# Nanobody contacts on a polymerase nucleotidyl transferase domain

A phenylalanine on a helix marks the site considered here, on a polymerase nucleotidyl transferase domain-containing protein from Alphaproteobacteria. Leucines and valines extend the hydrophobic surface around it, and charged residues lie at the edges. The binder is a nanobody (VHH). Every structure and outcome below is a computational prediction, not a measurement.

Target sequence: MDRPQTLLDQVLDAIRDERASARKLGVELVGVVGSVARGDARSDSDVDVVYDVVGRPTLFDLGAIVVLLEDRLGRSVDLIGRQAMKPDRWAYMGRDLVLA

Starting nanobody: EVQLVESGGGVVQPGGSLRLSCAASGFTVSDYSMSWVRQAPGKGPEWVSSIRSSDGYTLYADSVKGRFTISRDNSKNTLYLQMNSLRPEDTALYYCARDFRDGDYEDYAYVPTHSSQGTLVTVSS

Co-folded model of the target and the binder:
């Protein structure tokens, strides 16, 4: 009998499933940070998904990816661009990173 | 010179409303997809809403859907964000950003935000 999926497992699966669609827009979905990654998310917590830019996505393209992930997960999703983040802030935020 | 100037932020109680404006110069707002992005203290940028240049199709983050409305007024060359039913978690510095035109050259696919410091929205509990 399979174990029930955790919220983290569900988010990682969503990332893997949408990875090809995101790549077509120039976005590499990387993993999860924040409360979901730590295992302490509440029912109303945002899901923090990390991405890299690998092409030339627009902000509209990023919004479309957010909508795809939110529709799948039924939860608010925030995309975090680690390349745009200052190194010291990423050193802090990225400590929780769970790669998909 | 491309410039974007945000205004309309302020301090408001939960449940309140604000209308943010983004006055553009150096380009025509309706020629570009435009977006609102926000940054809460200690967090990275979070995409809020976009309006597509070609057909005016709008997208919203789930966290704001039904409460916020993006729009533009071509006669004033201005982008707007109407924010209703504000919550403490909407507290952030709000920016507008220009995307590239649909069907334009790829060299203009993305223009970094560089025109302003944004407009601060504080929703006090």
């Amino acid at each position: 009998m399979d174990r029930p999926q955790t919220l983290l497992d569900q988010v990682l699966d969503a990332i893997r499933d949408e990875r090809a669609s995101a790549r077509k827009l120039g976005v590499e979905l990387v993993g999860v940070v924040g409360s979901v990654a730590r295992g302490d998310a509440r029912s109303d917590s945002d899901v923090d998904v990390v991405y890299d830019v690998v092409g030339r996505p627009t902000l509209f393209d990023l919004g479309a990816i957010v909508v795809l992930l939110e529709d799948r997960l039924g939860r608010s999703v925030d995309l975090i661009g680690r390349q745009a983040m200052k190194p010291d802030r990423w050193a802090y935020m990225g400590r929780d990173l769970v790669l998909a | 010179e491309v410039q974007l100037v945000e205004s309309g932020g302020g301090v408001v109680q939960p449940g309140g409303s604000l209308r943010l404006s983004c006055a553009a110069s150096g380009f025509t707002v309706s020629d570009y997809s435009m977006s609102w992005v926000r940054q809460a203290p200690g967090k990275g940028p979070e995409w809020v809403s976009s309006i597509r240049s070609s057909d005016g199709y709008t997208l919203y983050a789930d966290s704001v859907k039904g409460r916020f409305t993006i729009s533009r007024d071509n006669s004033k060359n201005t982008l707007y964000l109407q924010m209703n039913s504000l919550r403490p978690e909407d507290t952030a510095l709000y920016y507008c950003a220009r995307d590239f035109r649909d069907g334009d050259y790829e060299d203009y696919a993305y223009v970094p935000t560089h025109s302003s410091q944004g407009t601060l929205v504080t929703v006090s509990s």

Residues are numbered sequentially along each chain, not by an antibody scheme. At the start, binder S50, R52 and L59 surround target F60, and binder W47 lies across target G63, V66 and V67. Binder S35, D99 and Y110 meet the target's own L59. Each variant is made from, and compared with, the parent sequence, meaning the best design up to that point. All edits are in the binder.

## CDR3 and the surface around target L59 and F60

The first variant, D107W, replaces a CDR3 aspartate that has no stable contact with the target. It ranks higher and becomes the parent sequence. The tryptophan rests against target P57 and L62. The gain may come from covering these nonpolar side chains, from removing a charge near them, or from both.

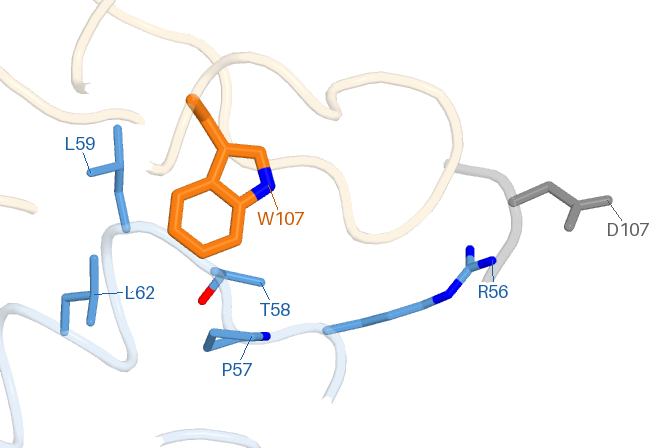
D107W near target R56, P57, T58, L59 and L62, with the old side chain in gray, the new one in orange and target residues in blue. Each close-up shows one of several predicted models, with close polar atoms joined by dashes; the discussion ignores those that don't recur across predictions.

D99L changes an aspartate that sits against target T58 and L59 and hydrogen-bonds to the backbone of target L59 and F60. The variant ranks far lower and is dropped. No reliable complex is predicted. Leucine is similar in size to aspartate, but its side chain cannot accept hydrogen bonds, so losing the link to the target backbone is a likely cause.

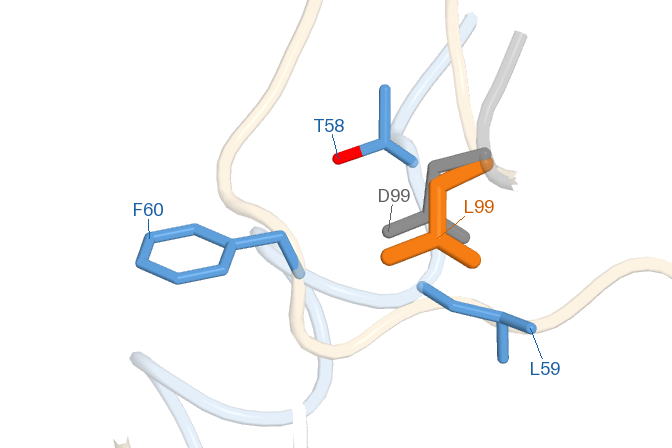
D99L, overlaid on the parent pose, beside target T58, L59 and F60.

The next variant combines D104P, Y108F and Y110E. Binder D104 has no regular partner, Y108 contacts target V53 and A84, and Y110 contacts target L59 and L62. The rank is essentially unchanged, and the parent sequence stays. Binder F108 moves onto target L59 and L62, while P104 and E110 make no lasting contact. Binder D99 loses its backbone hydrogen bonds and its packing against target L59. Gains and losses may cancel here.

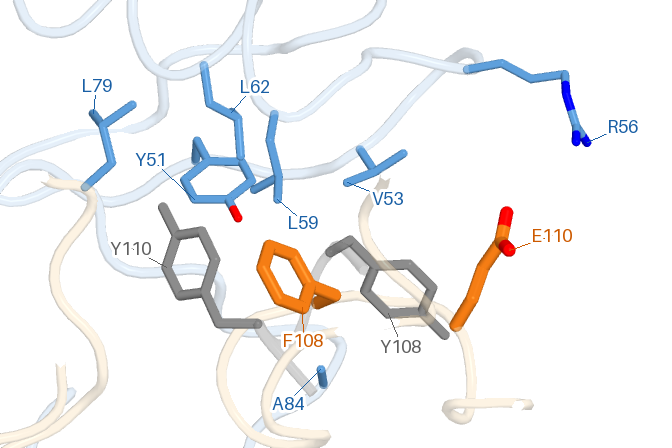
Y108F and Y110E among target residues that include V53, L59, L62 and A84.

R52L alters a CDR2 arginine that lies against target F60. This variant ranks far lower, with no dependable placement on the target, and is discarded. Hydrophobicity alone seems insufficient here: arginine's long chain and flat, charged tip may fit an aromatic ring in a way that the shorter, branched leucine cannot.

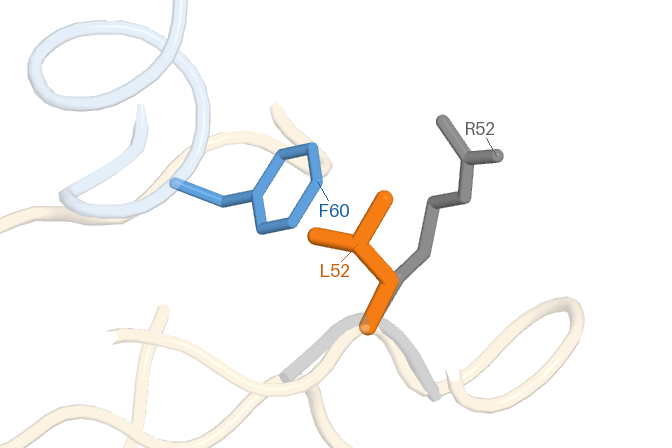
R52L, overlaid on the parent pose, next to target F60.

S35G, Y108I and A109E come together. Binder S35 touches target L59, Y108 touches target V53 and A84, and A109 also meets A84. The combination falls far below the parent sequence, and its pose is unresolved. Glycine could leave a gap, isoleucine lacks the ring, and glutamate brings charge to a nonpolar contact, but these effects cannot be separated.

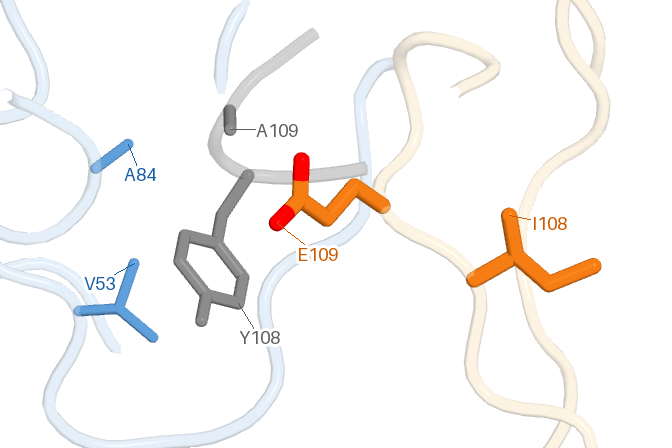
Y108I and A109E, overlaid on the parent pose, with target V53 and A84.

In the variant with S50R, R101Y and D102R, the original serine contacts target F60, the arginine contacts target T58, and the aspartate grazes target R56. It ranks far lower and is set aside, with no trustworthy pose. An arginine at binder position 50 may crowd the phenylalanine, and one at 102 may repel target R56.

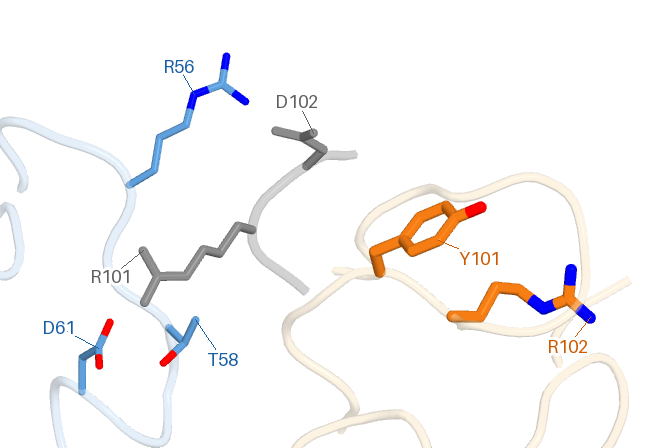
R101Y and D102R, overlaid on the parent pose, near target R56, T58 and D61.

## CDR3 between target R56 and L62

F100N, G103Y, D104P and Y108F all lie in CDR3. Of the residues replaced, only Y108 consistently meets the target, at V53 and A84. The variant ranks higher, and all four edits carry forward. Binder F108 again settles on target L59 and L62, P104 brushes target P57, and W107 leaves P57. Binder N100 and Y103 have no stable partners. A ring without a hydroxyl plausibly suits the leucine pair, and this time binder Y110 is retained, although no edit can be credited alone.

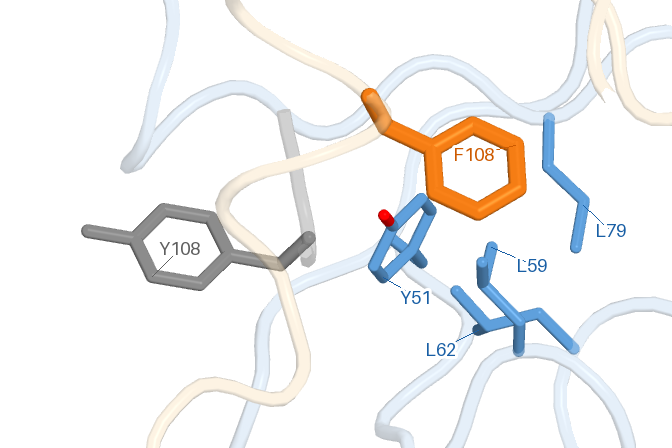
Y108F with target Y51, L59, L62 and L79.

R101P and W107S follow. Binder R101 lies against target T58 and makes a backbone hydrogen bond with target R56, while W107 now rests on target L59. The pair ranks higher and joins the parent sequence. The new contacts are faint: P101 with target R56, and S107 with target Y51, L59, L62 and A84. Binder F108 also reaches target V66, and binder D62 no longer sits near the like charge of target D71. However, binder D102 loses a salt bridge to target R56, and binder A109 leaves target A84. The contacts do not clearly explain the gain; proline may favor a useful loop shape.

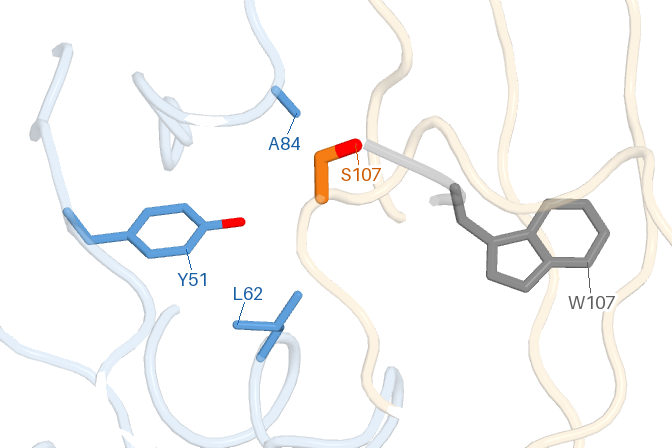
W107S with target Y51, L62 and A84.

## The surroundings of target F60 and the flank at V53

S50Y, D99W and D102Q replace the serine against target F60, the aspartate bonded to the backbone of target L59 and F60, and an aspartate that skims target R56. The result ranks far lower and is not kept. With no credible complex to inspect, likely explanations are crowding by the large rings and loss of the hydrogen bonds from binder D99.

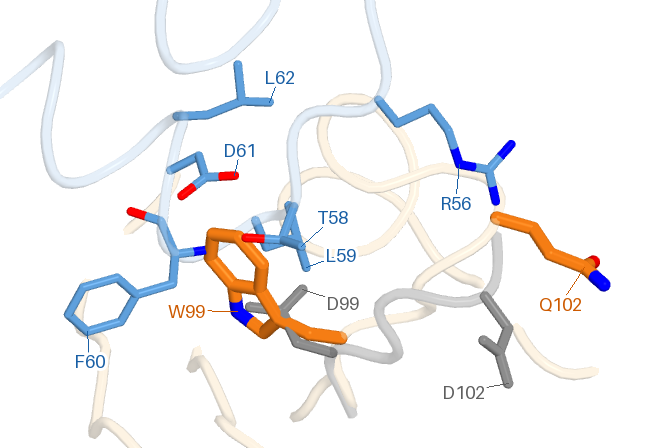
D99W and D102Q, overlaid on the parent pose, near target residues including R56, T58, L59 and F60.

S50Y alone changes just the serine that contacts target F60. It too ranks far below the parent sequence, and the nanobody has no settled position. This edit is therefore enough to disrupt the predicted complex, probably because the space beside the phenylalanine admits only a small side chain.

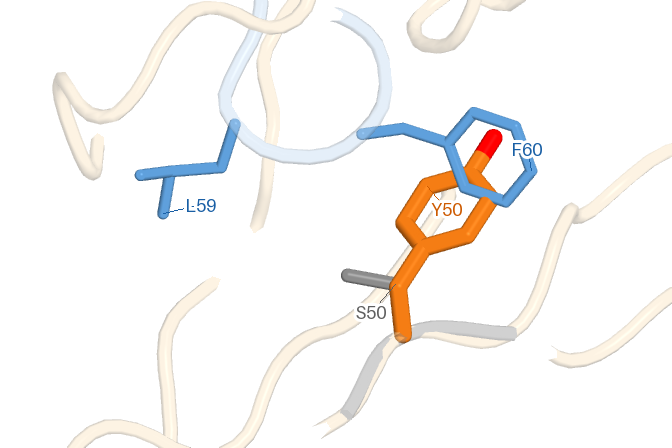
S50Y, overlaid on the parent pose, beside target L59 and F60.

Another variant carries S33D, E106L and S107G. Binder S33 just reaches target F60, E106 contacts target V53 and has a backbone hydrogen bond with target Y51, and S107 lightly meets target Y51, L59, L62 and A84. It ranks higher and becomes the parent sequence. Binder D33 sits more fully against target F60, L106 contacts target A84, and G107 stays marginal, while D99 loses its bond to the target F60 backbone. Closer packing at the ring and a nonpolar partner for the alanine may outweigh that loss, though the share of each edit is unknown.

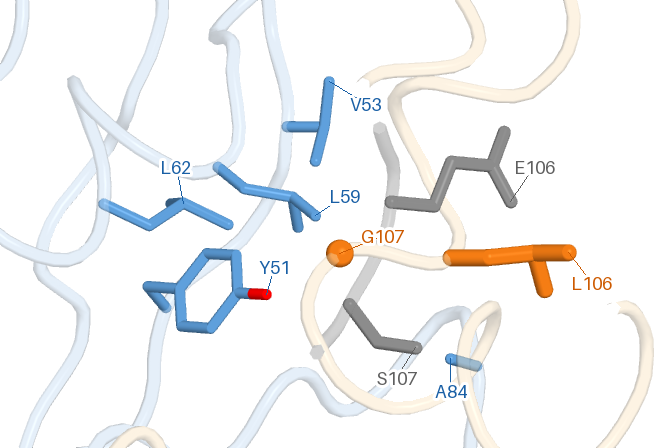
E106L and S107G with target Y51, V53, L59, L62 and A84.

## The middle of CDR3, facing target R56, V53 and A84

D102Y replaces an aspartate in slight contact with target R56. The variant ranks lower, so the aspartate stays. The tyrosine finds no stable partner, and a backbone hydrogen bond between binder P101 and target R56 disappears. A negative charge near that arginine may help hold the loop in place.

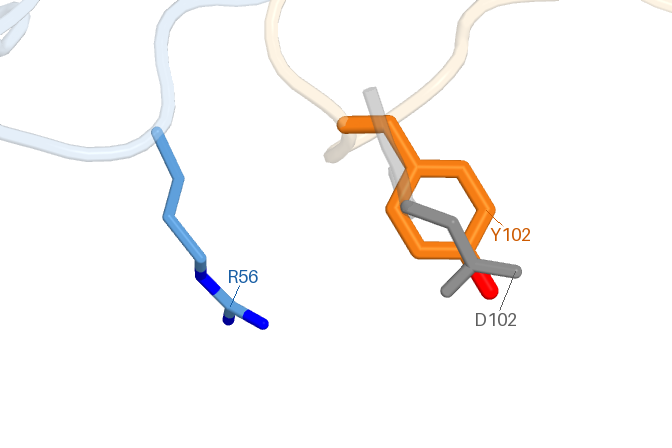
D102Y near target R56.

V29I and P104D change a valine with no persistent target contact and a proline that now lies against target R56. Together they rank lower and are dropped. Neither new residue engages the target, and binder F108 loses its packing on target L59 and L62. This suggests that the rigid proline helps position the ring farther along the loop, although V29I may contribute.

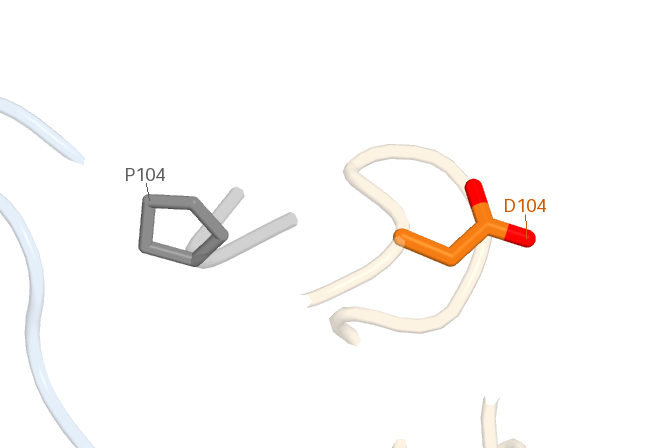
P104D, with no target residue close enough to be drawn.

Y105T and L106M alter the residues resting on target V53 and A84, respectively. The rank is lower, and neither edit is retained. Binder T105 only grazes target V53, and M106 only grazes target Y51. Threonine probably lacks the ring's reach, and flexible methionine may fit less snugly than leucine.

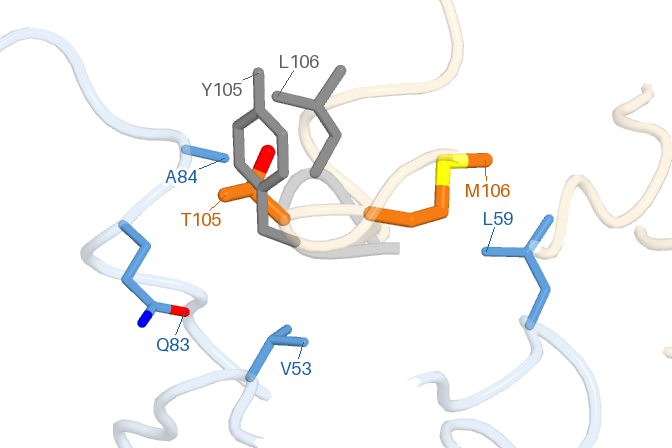
Y105T and L106M with target V53, L59, Q83 and A84.

## Side chains along target T58 to L62

D33N, S35G and D99E are tested together. Binder D33 contacts target F60, S35 contacts target L59, and D99 meets target T58 and L59 while bonding to the latter's backbone. This variant ranks far lower than the parent sequence and yields no reliable pose. Each edit is chemically modest, so this region appears sensitive to small changes in charge or length, at least in combination.

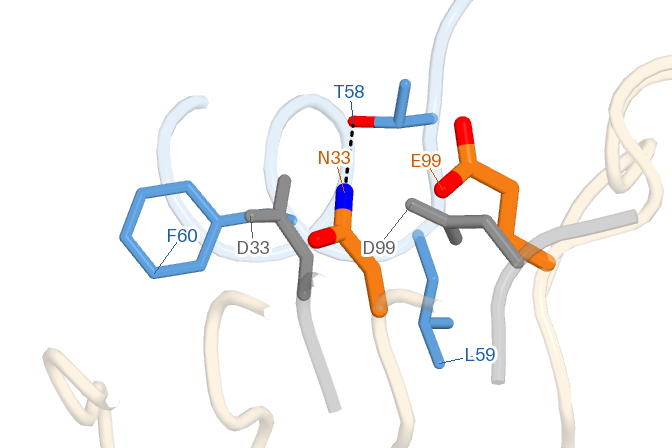
D99E and D33N with target T58, L59 and F60.

Next come R52Y, P101W, P104D and G107F. Binder R52 lies on target F60, both prolines engage target R56, and G107 brushes target Y51, L59 and L62. The set ranks far lower and is discarded, its placement uncertain. Losing the arginine could suffice, as with R52L, but removing the prolines and adding bulky rings may also distort CDR3.

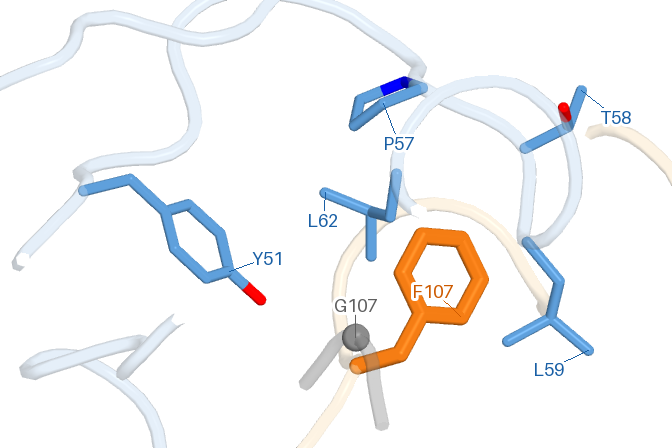
G107F with target Y51, P57, T58, L59 and L62.

S50L and Y57W both concern target F60, which the serine contacts and the tyrosine only skims. The pair ranks far below the parent sequence, without a well-defined complex. Y57W is not tested alone, but the result agrees with every other enlargement of binder position 50 and again suggests limited room.

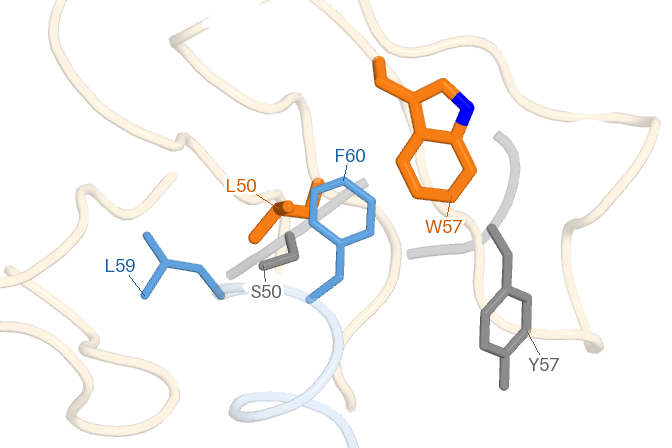
S50L and Y57W with target L59 and F60.

D99R, P104G and F108N replace the aspartate bonded to the target L59 backbone, the proline against target R56, and the ring on target L59 and L62. The variant ranks far lower and is not kept. No dependable pose emerges. Charge reversal, a looser loop and a polar group facing the leucines could each contribute.

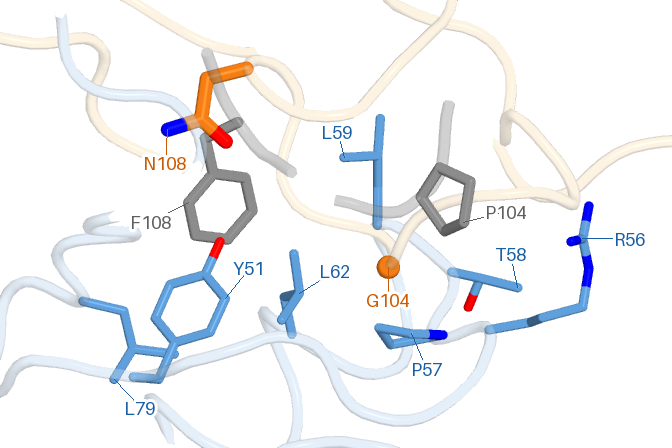
F108N and P104G, overlaid on the parent pose, near target residues including R56, L59 and L62.

L106K and F108I change the leucine against target A84 and the phenylalanine spanning target L59 and L62. They rank lower, leaving the parent sequence in place. Binder K106 makes only glancing contact with target V53, and I108 keeps target L62 but loses L59. Isoleucine seems too small to span both leucines, and lysine is probably a poor match for the nonpolar flank.

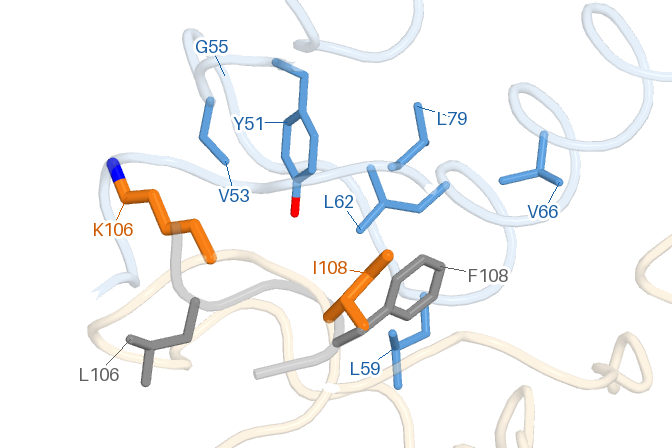
F108I and L106K among target residues including V53, L59, L62 and V66.

## The whole interface

The best design is the variant formed by adding S33D, E106L and S107G. Relative to the start, it carries S33D, F100N, R101P, G103Y, D104P, E106L, D107G and Y108F. It ranks far higher than the starting nanobody, and its interface is predicted with confidence.

Final sequence: EVQLVESGGGVVQPGGSLRLSCAASGFTVSDYDMSWVRQAPGKGPEWVSSIRSSDGYTLYADSVKGRFTISRDNSKNTLYLQMNSLRPEDTALYYCARDNPDYPYLGFAYVPTHSSQGTLVTVSS

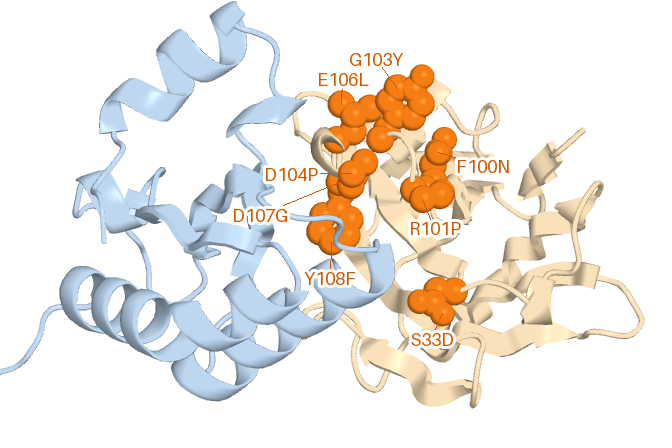
The final complex, with the target in pale blue, the binder in pale orange and side chains that differ from the start as orange spheres.

The predictions favor a binder that fits closely around target L59 and F60. Single edits support three binder residues here: a small serine at 50, arginine at 52 against the ring, and aspartate at 99 to bond with the target backbone. Binder D33, S35 and L59 complete this fit. Binder W47 covers target G63, V66 and V67, and binder D62 meets target E70, though neither is tested by an edit.

In CDR3, the predictions favor phenylalanine at 108 across target L59 and L62, tyrosine at 105 on target V53, and leucine at 106 on target A84. Near target R56 they favor prolines at 101 and 104 and aspartate at 102. Tryptophan outranks aspartate at binder position 107 in the starting loop, but small residues serve there once F108 is present. Most of these loop preferences come from combined edits and are less certain.

The changes to avoid, on this computed evidence, are added bulk at binder position 50, replacement of binder R52 or D99, and smaller or charged side chains where CDR3 packs against the target's nonpolar flank. Extra hydrophobic surface appears useful only where it has room and displaces no important polar contact.